Biochemist: The target is a bacterial HTH marR-type domain-containing protein.

Target sequence: MAVVSDDLLALENQVCFGLAVATRSVIALYRPMLAPLSLTHPQYLVMLALWERDPRSVKDLSATLQLEPATLSPLLKRLESTGYIVRKRRVSDERTLDVTLTPEGRALRAEAKTIPPRIVERLRLPMSELESLREGLNALVAAAVRAD

Starting minibinder sequence: STPQEEENQADLEEILKEAEELIAELDKYIALSKEKGFKEEAKFAQDLRKDTLELYESLKKNGFDLKLADKYDEQKIGTETGLGYLRWLFSQLQ

This is the structural model for those sequences.
């Protein structure tokens, strides 16, 4: 095992802790905007993926959202109970579940369009800072994937 | 009981078991954080514990409720993310 310097460990800890705190804060920011749509934040992420393209398999959603199957399964169950999606076994491969938007889930996209500008307004950050943050996060994820 | 009521009860039981496990692990890292003088990390873990416990107690008292289960599913992701950080932190110190 390589010896880690105190400066490097402190920087690594600051980044990791910052991500954990930011995750909690971002989820909280969305709650009042998503509640009228009967969505939680992770359910909203599932819906974003489906609004981009449906049907999608559970395996594809798990990979796209980087959520473990055990975490994704209850989210899908709740979305189905709310009436926004249906899960159907694929005819050609009964072990594959496909997720499709219902008419209600599809129509919800129009209401959800108001969320991104409201988030940007609440953050009160210049667009350049949001772009830099996005680029930094993409670089971090890419580096983590290469190290795997 | 109906099939829906049986599924709801099974979901409730799974939620309650998961929440108890999350709270127990948070208690471990709260204690470790306090031992090391990691005050911000202890506070962070305490906040996650509070949020998780409130939902646990509400579901235990009221039984299965779709809105509470939704909130728990969201909180579980945040709590597991925070536990991932805490596990990593203390693995570096041992």
């Amino acid at each position: 095992m390589a010896v880690v310097s105190d400066d490097l460990l402190a920087l690594e800890n600051q980044v990791c802790f910052g991500l954990a705190v930011a995750t909690r804060s971002v989820i909280a920011l969305y709650r009042p905007m998503l509640a009228p749509l009967s969505l939680t934040h992770p359910q909203y992420l599932v819906m974003l993926a489906l609004w981009e393209r449906d049907p999608r398999s559970v395996k594809d959603l798990s990979a796209t959202l980087q959520l473990e199957p055990a975490t994704l399964s209850p989210l899908l169950k709740r979305l189905e109970s709310t009436g926004y999606i249906v899960r159907k076994r694929r005819v050609s491969d009964e072990r594959t579940l496909d997720v499709t938007l219902t008419p209600e889930g599809r129509a919800l996209r129009a209401e959800a369009k108001t969320i991104p500008p409201r988030i940007v307004e609440r953050l009160r950050l210049p667009m350049s800072e949001l772009e830099s943050l996005r680029e930094g996060l993409n670089a971090l994820v890419a580096a983590a994937v290469r190290a795997d | 009981s109906t099939p829906q009521e049986e599924e709801n009860q099974a979901d409730l039981e799974e939620i309650l078991k998961e929440a108890e496990e999350l709270i127990a692990e948070l208690d471990k890292y709260i204690a470790l954080s306090k031992e090391k003088g990691f005050k911000e990390e202890a506070k962070f873990a305490q906040d996650l514990r509070k949020d998780t416990l409130e939902l646990y107690e509400s579901l235990k008292k009221n039984g299965f409720d779709l809105k509470l289960a939704d909130k728990y599913d969201e909180q579980k992701i945040g709590t597991e993310t925070g536990l991932g950080y805490l596990r990593w932190l203390f693995s570096q110190l041992q």

Structural biologist: All structures and binding changes here are a model's predictions for each mutant, not measurements.

Biochemist: The first mutant carries F44V and I77L. Is its predicted binding stronger or weaker?

Structural biologist: Weaker. F44, on the binder's second helix, lies against target F17, A20 and V21, while the smaller valine reaches only F17. On the third helix, L77 keeps target P42 but loses T71. The salt bridge from binder D51 to target R24 also goes. Reduced packing is a plausible cause, but either mutation could be responsible. The start remains the running best.

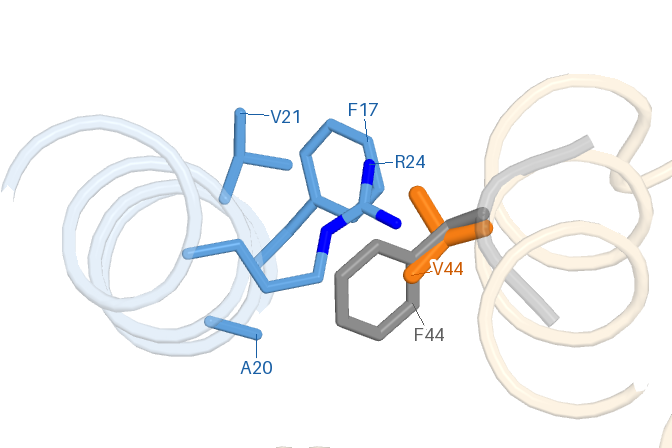
F44V beside target F17, A20, V21 and R24, with the old side chain gray, the new one orange and target residues blue. Here and below, any dashes link polar atoms that lie close in one sampled model; the discussion ignores those that don't recur across predictions.

Biochemist: Are D11W and D70T likely to make the binder stickier?

Structural biologist: No, likely far less sticky, so both are dropped. In the running best, D11 on the first helix pairs with target K77, while D70 on the third hydrogen-bonds to target Q43 and rests against R78. The mutant cannot be placed reliably, so its contacts are unknown. Losing a charge pair may matter, but I cannot separate the mutations.

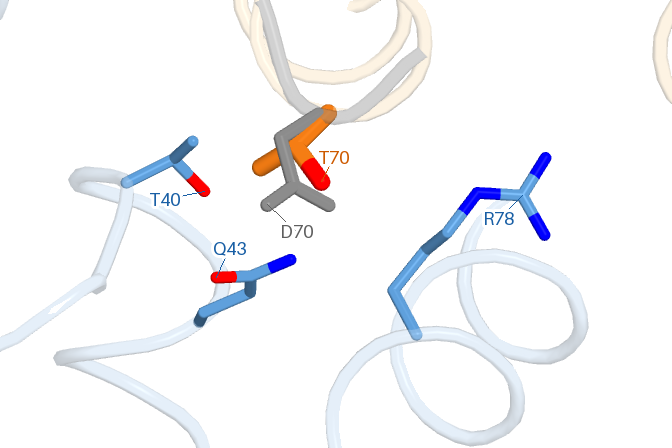
D70T near target T40, Q43 and R78, with the mutant laid onto the earlier design's pose.

Biochemist: Would E40V compromise the binder's hold?

Structural biologist: Unlikely; the predicted hold stays about the same. Glutamate and valine both meet target F17 from the second helix, suggesting that this contact needs no charge. Elsewhere, binder L66 and D70 gain contacts while Y85 and W88 lose some. The running best keeps E40.

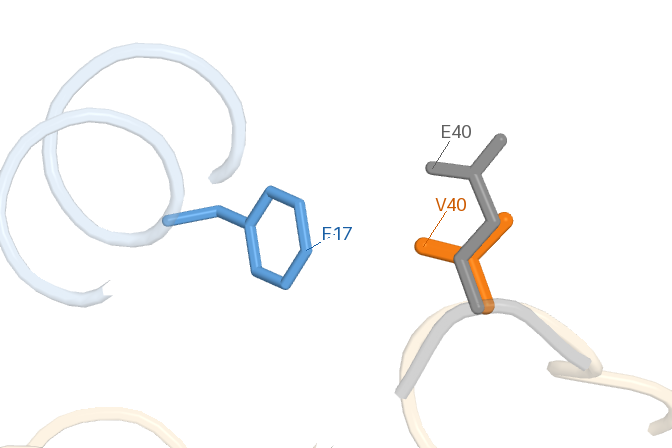
E40V beside target F17.

Biochemist: Stronger or weaker for F64N?

Structural biologist: Neither; predicted binding is about equal. The binder's loop phenylalanine only grazes target R78, and asparagine makes no lasting contact, so there seems little to lose. The mutation is left behind.

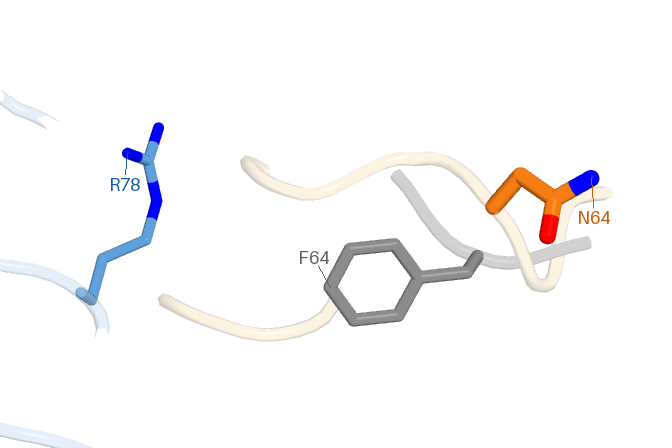
F64N near target R78.

Biochemist: Is a mutant with D73W and W88N likely to be stickier?

Structural biologist: No, its modelled binding is about unchanged, and neither mutation is kept. Both sit on the third helix. Position 73 trades a salt bridge with target R78 for packing against P74. At 88, the small asparagine gives up tryptophan's contacts with target E12, N13 and C16. The effects could each be small, or could cancel.

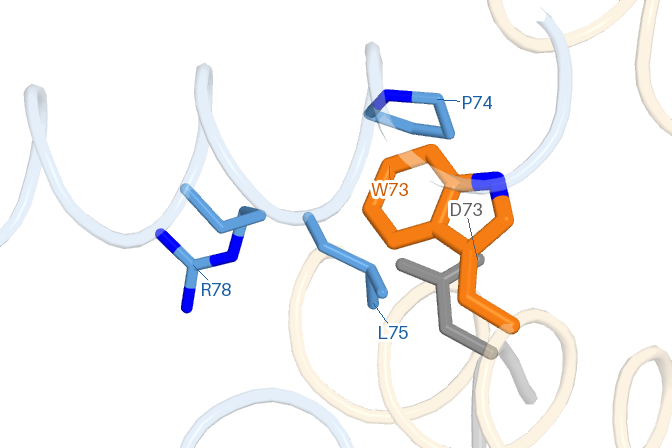
D73W beside target P74, L75 and R78.

Biochemist: Would D73W paired with G78I loosen the hold?

Structural biologist: Unlikely; it is predicted to tighten, and this mutant becomes the running best. W73 again exchanges target R78 for P74. Binder G78, also on the third helix, has no steady contact, whereas isoleucine reaches target R24 and I27. Binder T81 also meets target T23. Isoleucine plausibly fills empty space against a hydrophobic side chain and arginine's aliphatic stem, though this pair alone cannot assign credit.

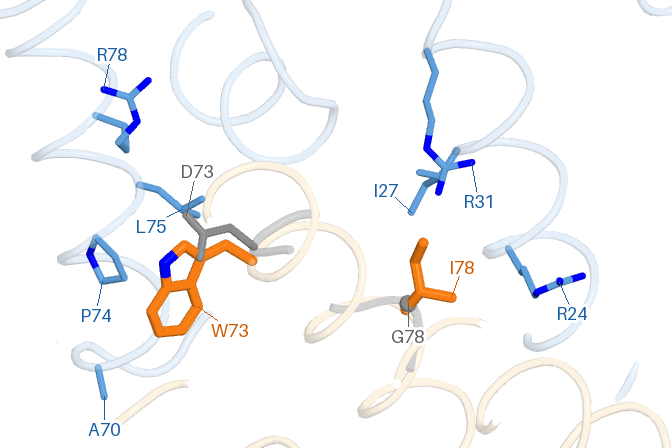
D73W and G78I among target R24, I27, R31, P74 and R78.

Biochemist: Which word fits binding with F38V and W88M, stronger or weaker?

Structural biologist: Neither; it is computed to be about equal. Binder loop position 38 has no stable contact either way. Methionine at 88 retains target C16 but loses E12 and N13, again suggesting that the large ring is dispensable. The running best stands.

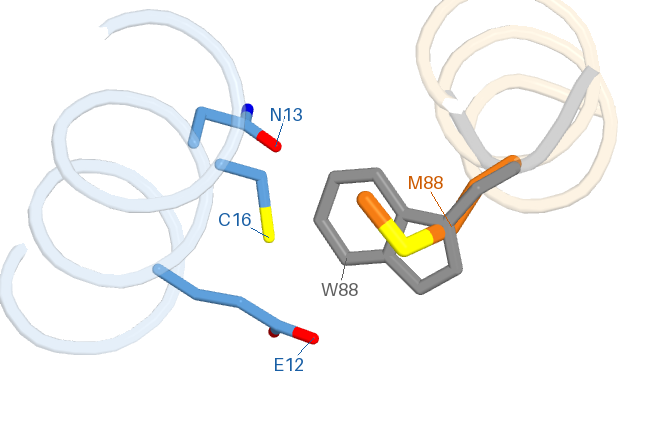
W88M beside target E12, N13 and C16.

Biochemist: Should Y85D with L89Q make the binder stickier?

Structural biologist: No, it is expected to be less sticky, so neither carries forward. Y85, on the third helix, hydrogen-bonds to target N13 and covers C16, F17 and A20. Aspartate keeps only C16 and A20. Nearby, binder L89 brushes target N13, and glutamine brushes N13 and F17. A charge at 85 may suit this largely nonpolar patch poorly, but L89Q could contribute.

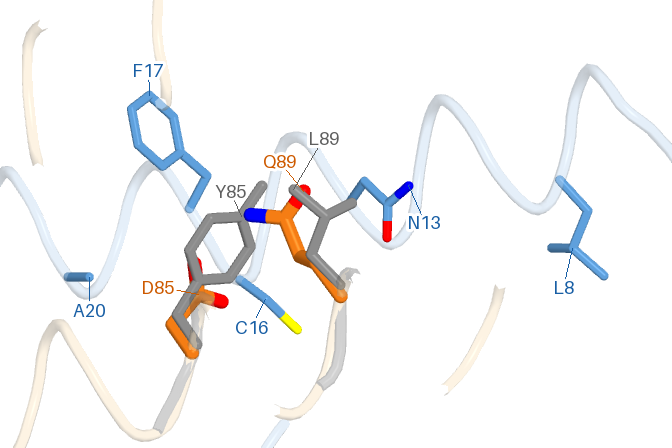
Y85D and L89Q near target N13, C16, F17 and A20.

Biochemist: Would E14R compromise the hold?

Structural biologist: Unlikely; the modelled hold is much the same. Neither side chain at this first-helix position steadily touches the target, which may be why reversing the charge matters little. E14 stays.

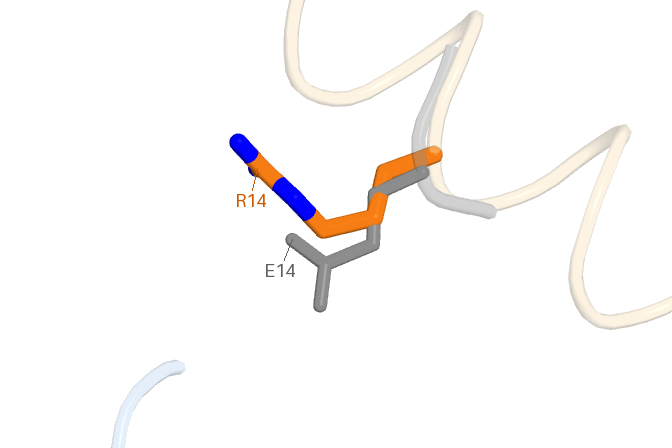
E14R, with no target residue close enough to draw.

Biochemist: And the reversion W73D, stronger or weaker?

Structural biologist: Stronger in the prediction, making it the running best. Aspartate gives up target P74 and restores the salt bridge with target R78. That arginine also gains binder D11 and A69 as partners while losing its bridge to D70, and binder L66 meets target S81. Charge pairing seems to suit position 73 better than bulk. G78I is now the only difference from the start, so it earns credit independently.

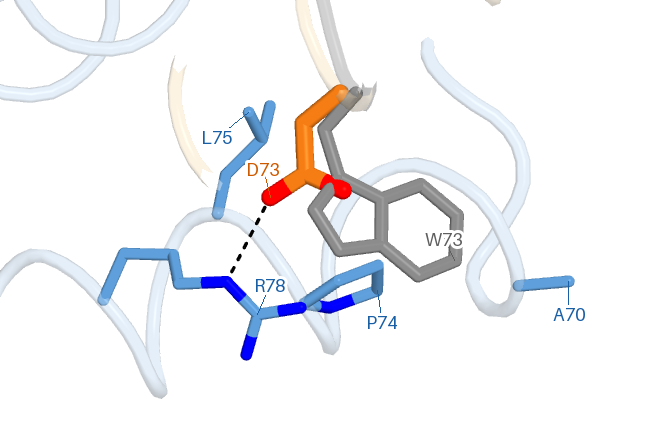
W73D beside target A70, P74, L75 and R78.

Biochemist: Is Y85M likely to add stickiness?

Structural biologist: No, predicted binding is about unchanged, and tyrosine stays. Methionine keeps target C16 and A20 without the N13 hydrogen bond or F17 contact. Aspartate has those same partners in the Y85D and L89Q mutant, so nonpolar character may matter more than the hydrogen bond, although L89Q clouds the comparison.

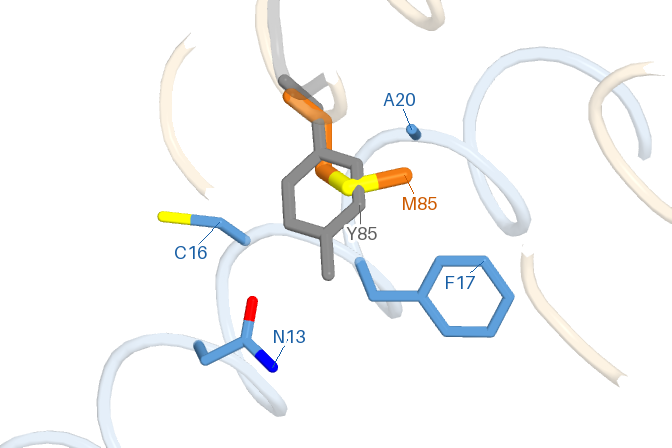
Y85M beside target N13, C16, F17 and A20.

Biochemist: Would L22Q weaken the grip?

Structural biologist: Probably not; the computed grip stays about level. Neither leucine nor glutamine engages the target from this first-helix site. Binder D47 picks up target R24 and binder Y85 settles against target N13, without evident benefit. The mutation is not kept.

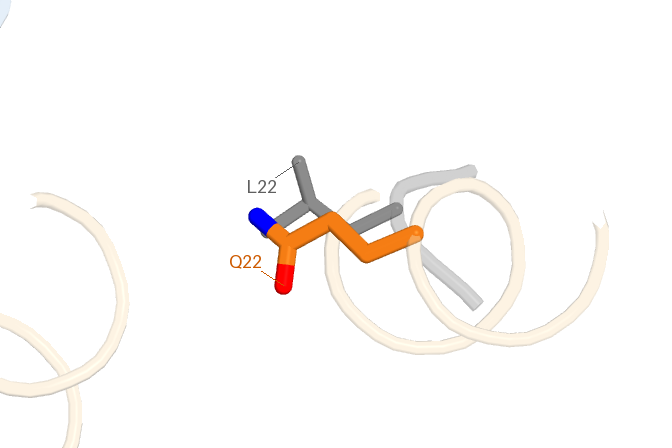
L22Q, with no target residue near enough to show.

Biochemist: Pick the word for D51I: stronger or weaker?

Structural biologist: Weaker, by prediction. D51 on the second helix forms a salt bridge with target R24, while isoleucine finds no steady partner. Binder E40 also loses target F17. New packing elsewhere, including binder F44 against target R24, apparently cannot replace the charge pair. The running best keeps D51.

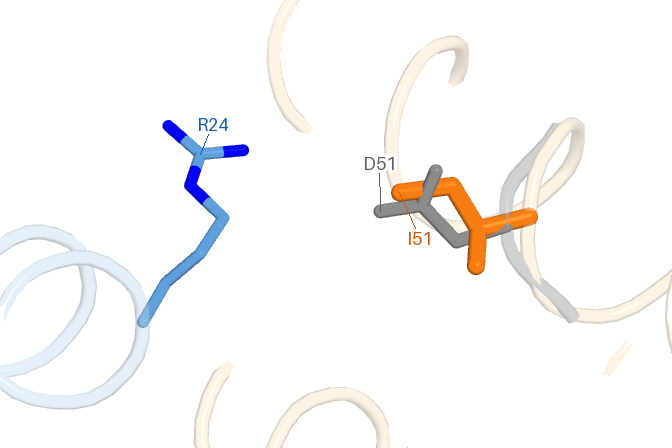
D51I beside target R24.

Biochemist: Is D70S likely to make the binder stickier?

Structural biologist: Yes, it is predicted to be far stickier, and it becomes the running best. Serine preserves the hydrogen bond to target Q43, and binder D73 adds packing against target R78. Those contacts hardly explain so large a gain. Perhaps a small neutral group fits better beside the binder's acidic D73 and E74. Threonine is neutral too, but its mutant also carries D11W, so it is no clean test.

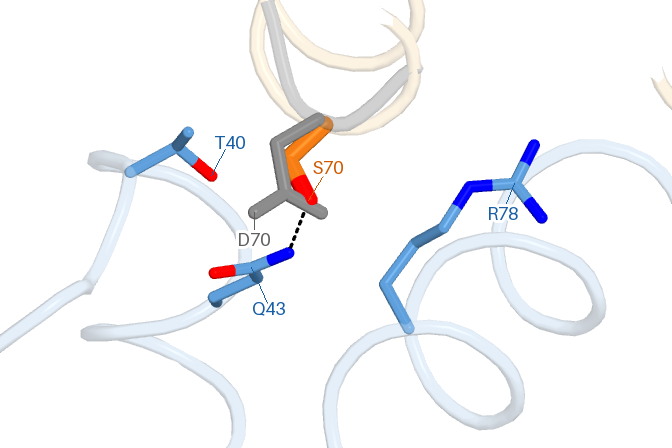
D70S beside target T40, Q43 and R78.

Biochemist: Would E74D with Q75D compromise the hold?

Structural biologist: Yes, the modelled hold weakens, and both are dropped. On the third helix, D74 keeps glutamate's contact with target I27, salt bridge to R31 and hydrogen bond to the H41 backbone, but loses T40 and P42. Binder position 75 loses a glancing touch on target R31. Binder D73 picks up T40 and P42, while the links from binder S70 to target Q43 and binder D11 to target K77 disappear. The shorter side chain at 74 may shift the interface, though the added charge at 75 could also matter.

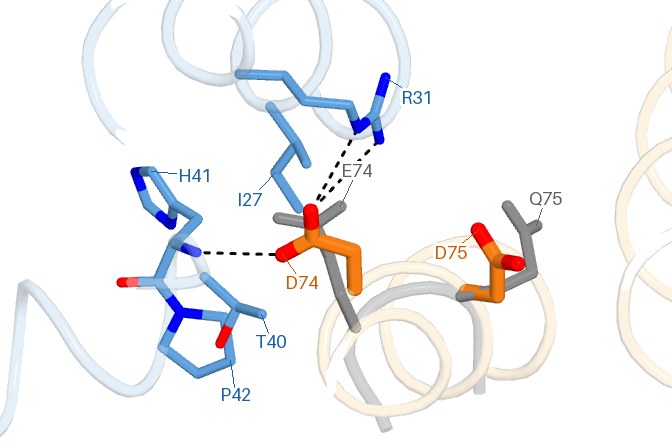
E74D and Q75D near target I27, R31, T40, H41 and P42.

Biochemist: Stronger or weaker with E41Y and D73W?

Structural biologist: Far weaker in the prediction, so neither is kept. On the second helix, tyrosine meets target F17 just as glutamate does. W73 again swaps target R78 for P74, and binder D11 and A69 lose that arginine too, although S70 gains it. Disrupting this cluster probably hurts, but earlier D73W mutants show no such large drop, so E41Y or the presence of S70 may contribute.

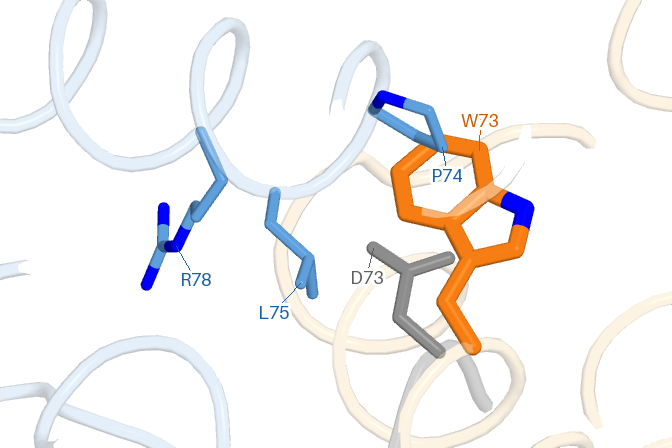
D73W near target P74, L75 and R78.

Biochemist: Which design ranks best overall?

Structural biologist: The one carrying G78I and D70S, predicted to bind far better than the start, with a confidently modelled interface.

Its sequence: STPQEEENQADLEEILKEAEELIAELDKYIALSKEKGFKEEAKFAQDLRKDTLELYESLKKNGFDLKLASKYDEQKIITETGLGYLRWLFSQLQ

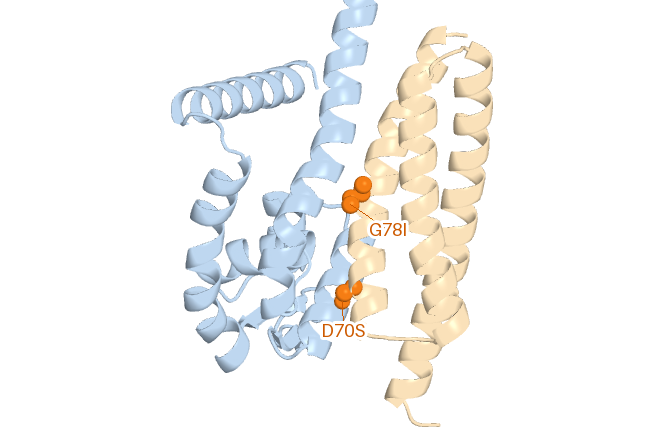
The whole final complex, with the target pale blue, the binder pale orange and the side chains changed by D70S and G78I as orange spheres.

Biochemist: What does this target want from a binder?

Structural biologist: The predictions most clearly favor a hydrophobic isoleucine at binder position 78, against target R24 and I27, and a small neutral hydrogen-bonding serine at 70, facing target Q43. They also favor acids opposite the target's arginines, with binder D51 pairing with R24 and binder D73 with R78. Avoid replacing either acid with hydrophobic bulk.

With less certainty, because the mutations come in pairs, they favor the binder's aromatic F44 over target F17, A20 and V21, its branched I77 against target P42 and T71, its long acidic E74 reaching target R31, T40 and P42, and its acidic D11 near target K77. Binder position 85 accepts tyrosine or methionine, while 14, 22, 38, 40, 64 and 88 tolerate the substitutions tried. The predictions caution against shortening the side chains at 44 and 74, or placing a charge at 85 against the target's nonpolar patch.